# Substitutions in a minibinder against succinyl-CoA:3-ketoacid CoA transferase

The target is mitochondrial succinyl-CoA:3-ketoacid CoA transferase from Leotiomyceta, possibly just one domain of it.

Target sequence: MADKTKIRYTYRGYEAWQASEPQLKKLIQDDTGVEFWIETRSIPPMGIPPPVTKDCVEKLKELDGVEVNEIEEDD

The site centres on an exposed strand and its flanking loops, from target Glu35 to Pro51. The 90-residue binder pairs its backbone with this strand and lays its third helix alongside.

Starting binder: RLIDNFNYLIALSGGPSPAEQREFERFLREQEADFRPAIEEIERFLRRTGNEDGDMSRFSEEQRREYERLWTKILVRLQDRLERYLRARQ

Predicted starting complex, target first:
């Protein structure tokens, strides 16, 4: 029944990262129930969380300066 | 070192416990040989573009897309391995 998809997120810049990170983390945690994932150390960072619902994708895209891309299997 | 390139996020708290951090670092050390070629590719890209700090604001759009592509390949593989690693501990 879960309609979850794997995504990659990043931020447009340092200010967007500082402003939107708290809500981004909350939305992903609320949607997935998972507390952990990996980000790069780059500035701004890039992350791949556990799969999220399409509703979560829409909410993430509403955050200022957040870029979200859905990942499709290539192999 | 692979550990120098990644942060372990804990969305609910101020970060991993000391034990969780040590376990994550052990996990990354175990991955090092497999991911070294991909990290070296990113390092060559940074040298080639003159942007050794990886400051995304300095990239052209084409360079930014390539940088993101290089990292995405690593992140997909690494996150998948981390998820399996954590499941095995249940």
């Amino acid at each position: 029944m879960a309609d979850k998809t794997k995504i990659r997120y990043t931020y447009r810049g340092y200010e967007a990262w500082q402003a939107s990170e708290p809500q981004l983390k909350k939305l992903i945690q609320d949607d997935t129930g998972v507390e952990f994932w990996i980000e790069t150390r780059s500035i701004p960072p890039m992350g791949i969380p556990p799969p999220v619902t399409k509703d979560c994708v829409e909410k993430l895209k509403e955050l200022d300066g957040v870029e979200v891309n859905e990942i499709e299997e290539d192999d | 070192r692979l550990i120098d390139n990644f942060n372990y996020l804990i969305a609910l708290s101020g970060g991993p416990s000391p034990a969780e951090q040590r376990e994550f670092e052990r996990f990354l050390r175990e991955q090092e040989a497999d991911f070294r070629p991909a990290i070296e590719e990113i390092e060559r890209f940074l040298r080639r573009t003159g942007n050794e700090d990886g400051d995304m604001s300095r990239f052209s759009e084409e360079q930014r897309r390539e940088y993101e592509r290089l990292w995405t390949k690593i992140l997909v593989r690494l996150q998948d391995r981390l998820e399996r690693y954590l499941r095995a501990r249940q």

All structures and binding effects here come from computation, not experiment. Each design is made from, and compared with, the best design so far. Substituted residues always belong to the binder.

## Design 1

Leu12→Gln changes a strand residue touching target Gln29 and Glu35. In the third helix, Glu68→His replaces an acid near target Met46 and Glu67, and Gln79→Trp replaces a residue that packs against target Trp37 and hydrogen-bonds to the Ile38 backbone.

The combination is predicted to destabilize the complex and is dropped. No reliable pose emerges, so contacts cannot explain the loss.

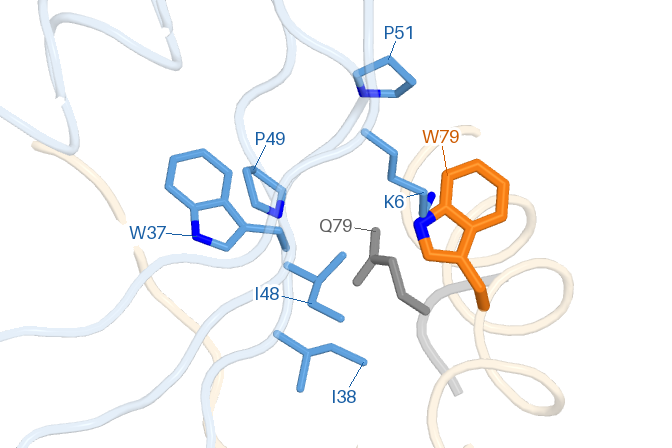
Gln79→Trp laid onto the earlier pose near target Trp37, Ile38 and Ile48, with the old side chain gray, the new one orange and target residues blue. The close-ups each come from a single predicted structure, whose polar contacts are dashed; the text counts only contacts that most of the models share.

## Design 2

Ile10→Val shortens a strand residue resting on target Phe36, while Leu86→Met changes a helix position with no lasting target contact.

This pair is predicted to stabilize the complex and is carried forward. The pose shifts: Val10 packs against target Ile38 and hydrogen-bonds through its backbone to Arg41, and binder Leu9 and Ala11 now pair with target Arg41 and Glu39. Met86 stays out of contact. The new strand register probably matters more than any single side-chain contact.

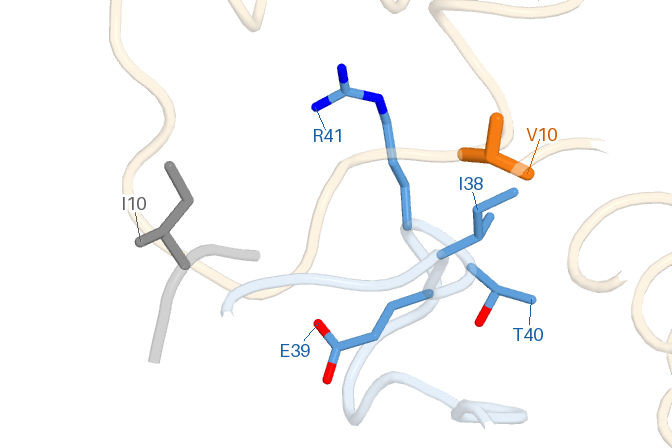
Ile10→Val beside target Ile38 through Arg41, with the old binder laid onto the new pose.

## Design 3

Glu20→Leu removes an acid that touches target Phe36 near the like-charged Glu35. Met56→Asp replaces a loop residue lying along target Ser42, Ile43 and Pro44, its backbone paired with Ile43.

Predicted stability is about unchanged, and neither is kept. Leu20 still touches target Phe36, but Asp56 loses its contacts. Relief of repulsion at one position may offset lost packing at the other.

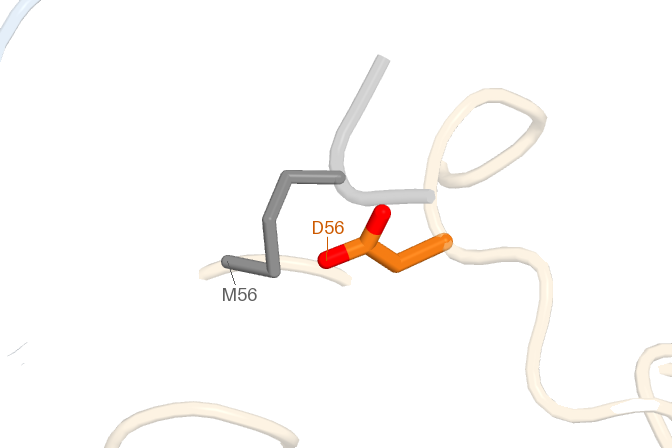
Met56→Asp, with the old binder laid onto the new pose and no target residue close enough to draw.

## Design 4

Ala11→Arg lengthens a strand residue that pairs with target Glu39 and touches Arg41. Glu68→Ile replaces the helix acid lying against target Met46, close to Glu67.

Together they are predicted to stabilize the complex, and both stay. Arg11 keeps its contacts and adds a salt bridge to target Glu39. Ile68 packs against target Arg8 and Met46, with the like-charge clash gone. Better charge matching is a plausible reason, though either substitution could be responsible.

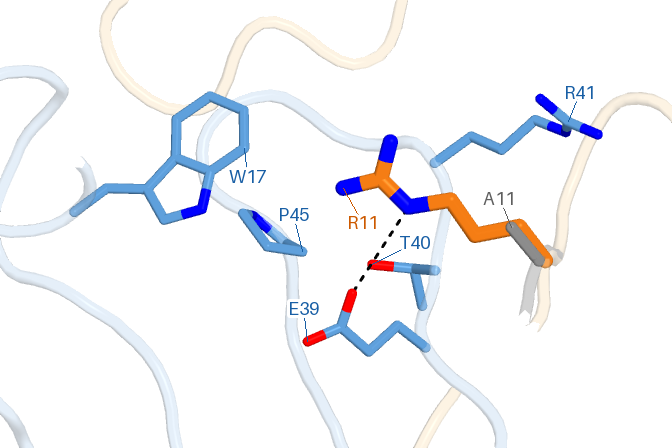
Ala11→Arg near target Glu39, Thr40 and Arg41.

## Design 5

Tyr8→Trp enlarges a residue that grazes target Arg41. Gln79→Tyr replaces the amide at target Trp37 and Ile38, and Glu83→Gln neutralizes a residue touching target Pro50.

The set is predicted to destabilize the complex greatly and is discarded. Trp8 only brushes target Trp37, Gln83 loses contact, and Tyr79 sits against target Lys6, Pro49 and Pro50 without the Ile38 hydrogen bond. Binder Val10 and Gly54 also lose backbone bonds, suggesting a wider loosening.

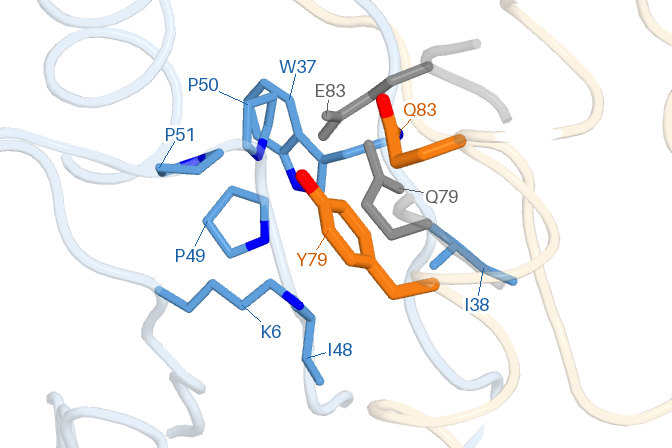
Gln79→Tyr and Glu83→Gln near target Lys6, Trp37, Ile38 and Pro50.

## Design 6

Gly54→Met adds a side chain in the loop, where glycine pairs its backbone with target Ile43.

This single substitution is predicted to stabilize the complex and is adopted. Met54 keeps the backbone bond and packs against target Arg41 and Ser42, while binder Tyr67 gains a hydrogen bond to that serine. Covering more surface, or making the loop less flexible, could explain the gain.

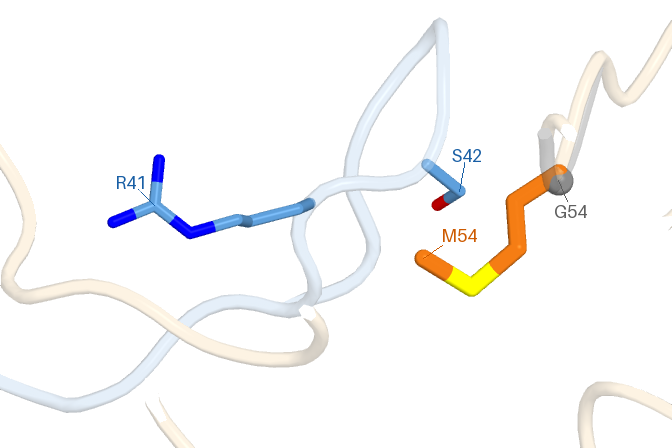
Gly54→Met beside target Arg41 and Ser42.

## Design 7

Ser13→Trp enlarges a strand residue that touches target Lys25, Trp37 and Glu39, bonding to the Trp37 backbone through both its own backbone and its hydroxyl. Thr72→Ile changes a helix residue touching target Ile71.

The two are predicted to destabilize the complex, so neither stays. Trp13 keeps the same neighbours but lacks the hydroxyl bond, and Ile72 packs against target Arg8. Hydrophobic bulk may be poor compensation in such charged surroundings.

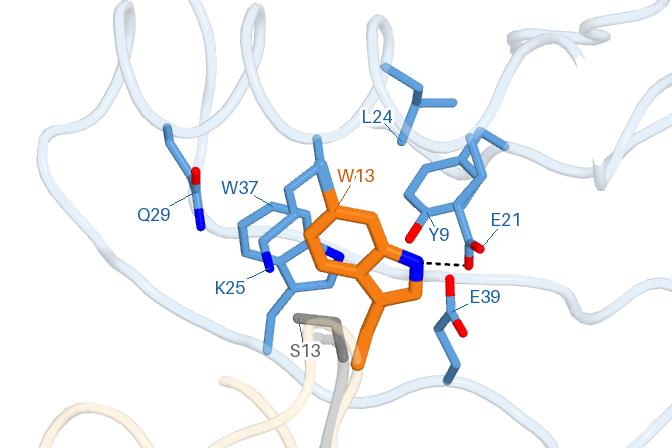
Ser13→Trp among target Glu21, Lys25, Trp37 and Glu39.

## Design 8

Ser13→Ile replaces the same serine at target Trp37. Asp55→Asn neutralizes a loop residue grazing target Ile43, and Gln79→His replaces the helix amide bonded to target Ile38.

Destabilization of the complex is predicted, and the design is set aside. Ile13 reaches target Glu21 but cannot pair with its charge, Asn55 remains marginal, and His79 touches only target Pro50. Losing two side-chain hydrogen bonds to the target strand is a likely cost.

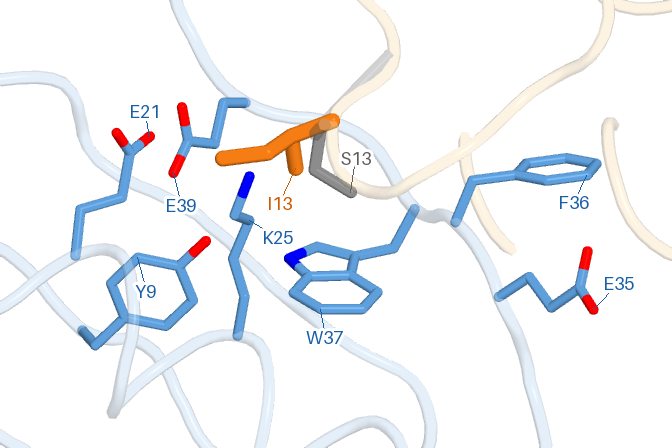
Ser13→Ile near target Glu21, Lys25, Trp37 and Glu39.

## Design 9

Met54→Pro puts a ring in the loop where methionine covers target Arg41 and Ser42 and pairs with Ile43.

The complex is predicted to be about as stable as before, and methionine stays. Pro54 loses target Arg41 but retains Ser42 and the backbone bond, which uses a carbonyl that proline can still offer. The long reach to Arg41 therefore seems dispensable.

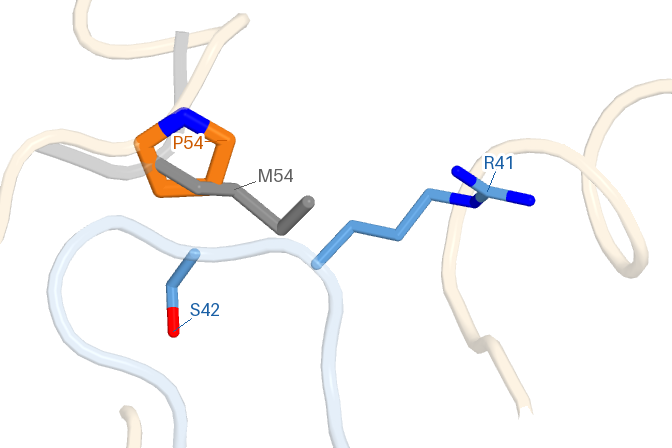
Met54→Pro beside target Arg41 and Ser42.

## Design 10

Tyr67→Thr removes a helix ring that packs against and hydrogen-bonds to target Ser42. Gln79→Ser shortens the residue reaching target Trp37 and Ile38.

These substitutions are predicted to destabilize the complex and are not kept. Thr67 has no stable contact, and Ser79 bonds instead to target Lys6 and the Ile48 backbone. Both side chains are probably too short to reach their former partners.

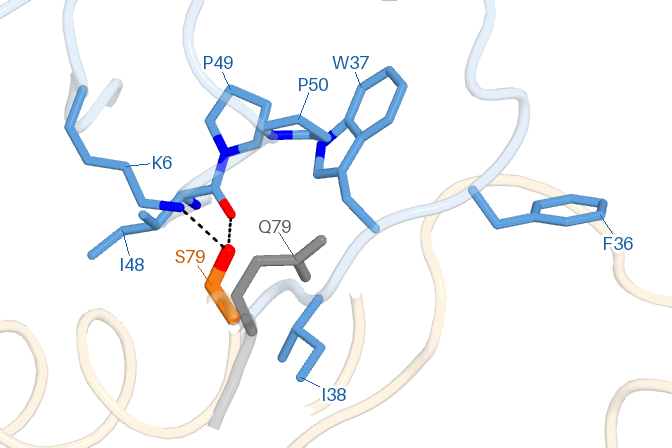
Gln79→Ser near target Lys6, Trp37, Ile38 and Ile48.

## Design 11

Val10→Leu enlarges the strand residue on target Ile38. Met54→Gly removes the side chain covering target Arg41 and Ser42, and Ile68→Gln puts a polar group against target Arg8, Thr10 and Met46.

The prediction is a strong destabilization of the complex, and all three are dropped. Leu10 adds contact with target Thr40, but Gly54 retains only its backbone bond and Gln68 only target Met46. Undoing the gain from design 6 probably accounts for some of the loss.

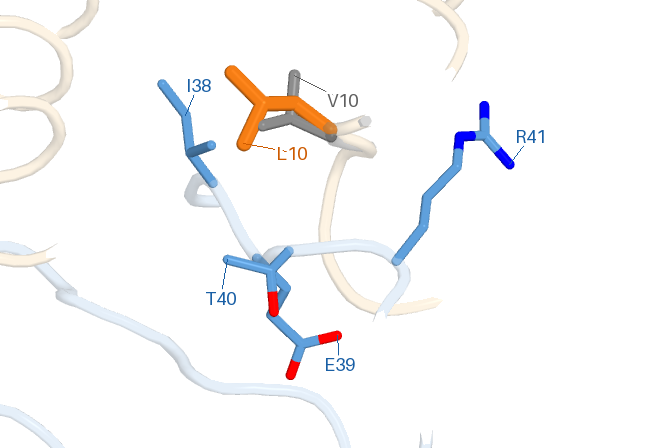
Val10→Leu beside target Ile38, Thr40 and Arg41.

## Design 12

In the third helix, Tyr67→Phe removes the hydroxyl from the ring bonded to target Ser42, Asp80→Ala trims a residue grazing target Lys6, and Leu82→Tyr enlarges one resting on target Ile38.

The trio is predicted to stabilize the complex and becomes the best design so far. Phe67 still packs against target Ser42, so the hydrogen bond appears unnecessary. Tyr82 stays on target Ile38, and Ala80 makes no lasting contact. These contacts do not clearly explain the gain.

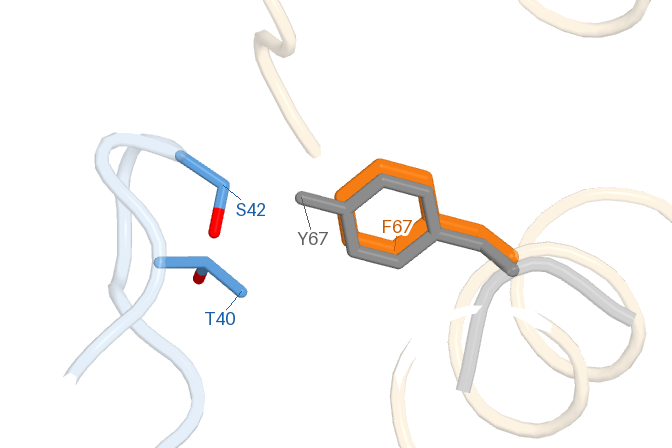
Tyr67→Phe near target Thr40 and Ser42.

## Design 13

Gly14→Ala adds a methyl to a loop residue brushing target Lys25 and Phe36. Met54→Ile introduces branching at the contact with target Arg41 and Ser42.

This design is predicted to destabilize the complex and goes no further. Ala14 remains peripheral, while Ile54 keeps target Ser42 and the Ile43 bond but loses Arg41. Proline lost that contact without a penalty, so the cause may instead be loop strain from branching or from replacing glycine.

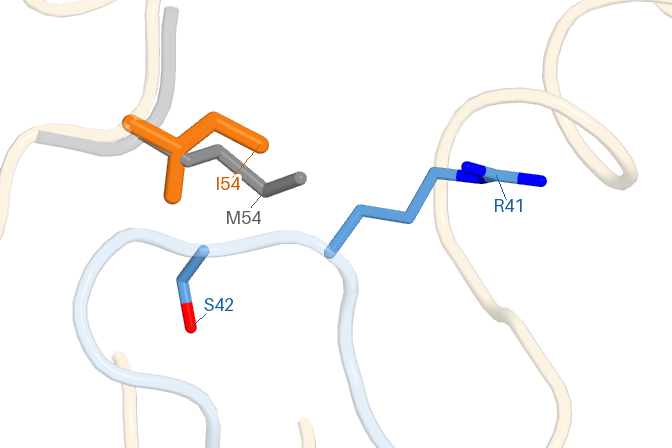
Met54→Ile beside target Arg41 and Ser42.

## Design 14

Ser13→Lys places a positive charge at the strand position touching target Lys25, Trp37 and Glu39. Trp71→Met slims a helix residue lying on target Thr40 and Met46.

Stabilization of the complex is predicted, and both are carried forward. Lys13 keeps the backbone pairing and forms a salt bridge with target Glu21, which tryptophan and isoleucine could not do. Met71 touches only target Thr40, while binder Leu75 gains target Ile38, Glu39 and Thr40. The charge pair, the repacked helix or both may contribute.

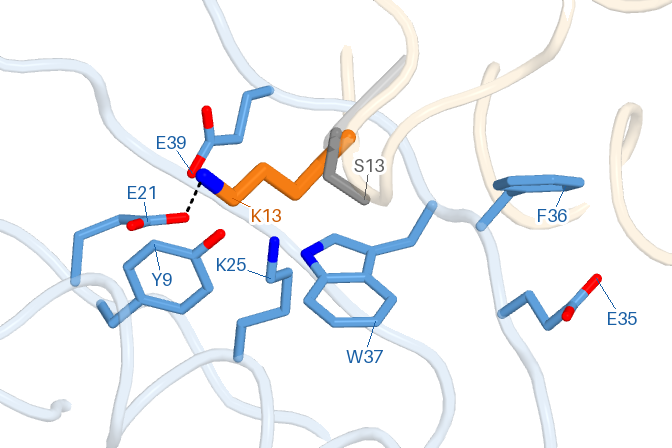
Ser13→Lys among target Glu21, Lys25, Trp37 and Glu39.

## Design 15

Leu12→Phe enlarges the strand residue that now packs against target Phe36 and Trp37.

On its own, this is predicted to destabilize the complex, so leucine stays. Phe12 has the same partners, but binder Lys13, Leu75 and Gln79 lose packing against target Lys25, Ile38 and Trp37, respectively. The rigid ring may displace its neighbours.

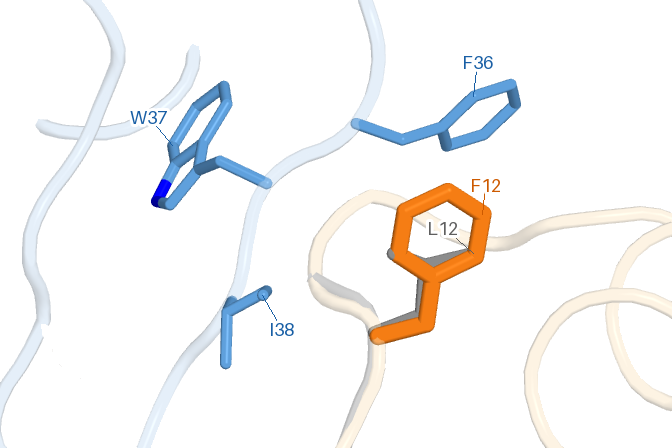
Leu12→Phe beside target Phe36, Trp37 and Ile38.

## Design 16

Phe24→Tyr adds a hydroxyl to a second-helix ring on target Ile38. Met56→Leu branches the loop residue running along target Ser42 to Pro44.

The pair is predicted to destabilize the complex severely and is discarded. Both residues keep their contacts, yet binder Leu9 loses its pairing with target Arg41, and Leu12 leaves target Phe36 and Trp37. A hydroxyl in hydrophobic surroundings might disturb the strand, but the local contacts do not establish that.

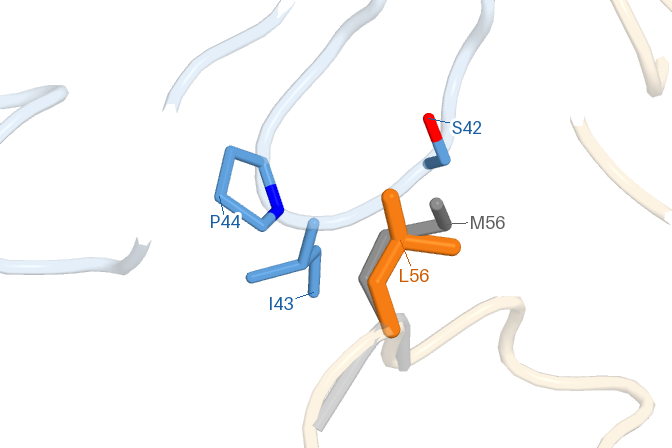
Met56→Leu along target Ser42, Ile43 and Pro44.

## Design 17

Pro16→Leu changes a loop residue on target Phe36. In the third helix, Met71→Arg brings charge to the contact with target Thr40, and Leu78→Trp adds bulk against target Ile38.

A large destabilization of the complex is predicted, and none is retained. There is no dependable pose to inspect. Buried charge, crowding and a loosened loop are all possible causes.

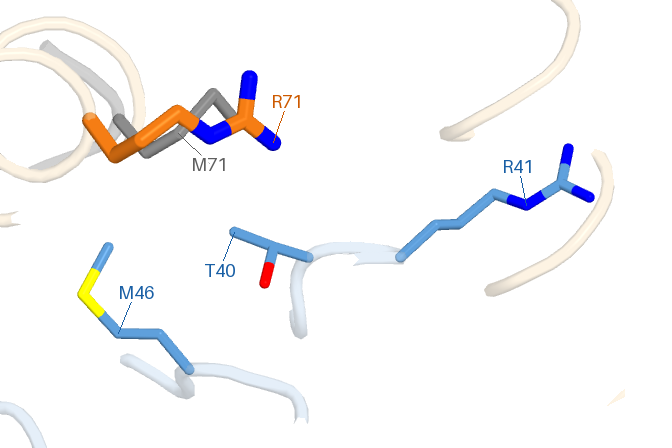
Met71→Arg near target Thr40, Arg41 and Met46.

## Design 18

Asn7→Trp replaces a first-helix residue whose backbone hydrogen-bonds to target Arg41. Asp55→Pro constrains the loop where it grazes target Ile43.

These are predicted to destabilize the complex sharply and are dropped. Neither new residue holds a contact, and although binder Tyr8 picks up a bond to target Arg41, Val10 loses both Arg41 and Ile38. The substitutions may distort the backbone that presents the strand.

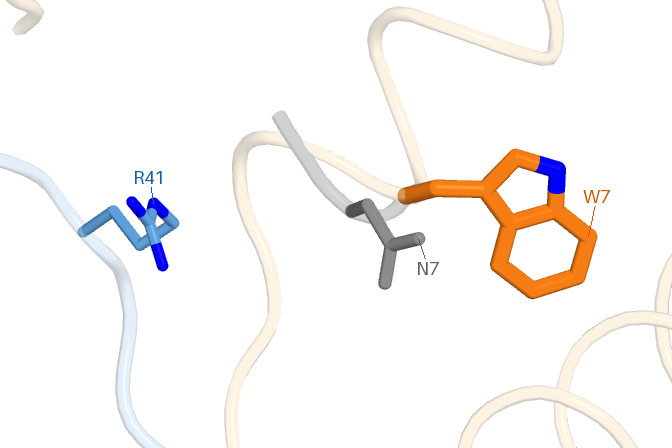
Asn7→Trp near target Arg41.

## The final design

Design 14 is the best overall, with a confidently modelled interface and a complex predicted to be far more stable than the starting one. It carries Ile10→Val, Ala11→Arg, Ser13→Lys, Gly54→Met, Tyr67→Phe, Glu68→Ile, Trp71→Met, Asp80→Ala, Leu82→Tyr and Leu86→Met.

Final binder: RLIDNFNYLVRLKGGPSPAEQREFERFLREQEADFRPAIEEIERFLRRTGNEDMDMSRFSEEQRREFIRLMTKILVRLQARYERYMRARQ

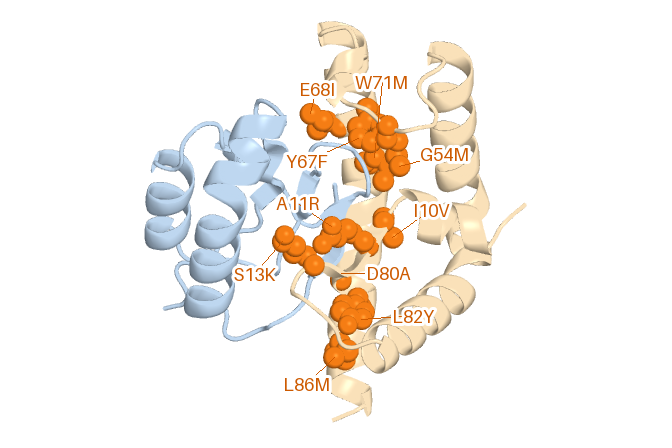
The final complex, with the target pale blue, the binder pale orange and side chains that differ from the start as orange spheres.

## What this target wants

The predictions favor backbone pairing: binder residues 9, 11 and 13 with target Arg41, Glu39 and Trp37, and binder 54 and 56 with target Ile43. Around that framework, they favor hydrophobic cover for target Ile38 from binder Val10, Phe24, Leu75, Leu78 and Tyr82, and leucine rather than phenylalanine at binder 12, against target Phe36 and Trp37.

Positive side chains at binder 11 and 13 suit the neighbourhood of target Glu39 and Glu21, although only the Lys13 salt bridge persists in the final model. Binder 54 does better with methionine or proline than glycine. In the third helix, the favored choices are an aromatic ring at 67, isoleucine at 68, methionine at 71 and glutamine at 79 to bond with the target Ile38 backbone.

The predictions discourage hydrophobic bulk at binder 13, an acid facing target Glu67, replacing Gln79, and enlarging the residues around target Ile38 at binder 10, 24 and 78. Most of these preferences come from combined substitutions, so those isolated at positions 12 and 54 are the firmest.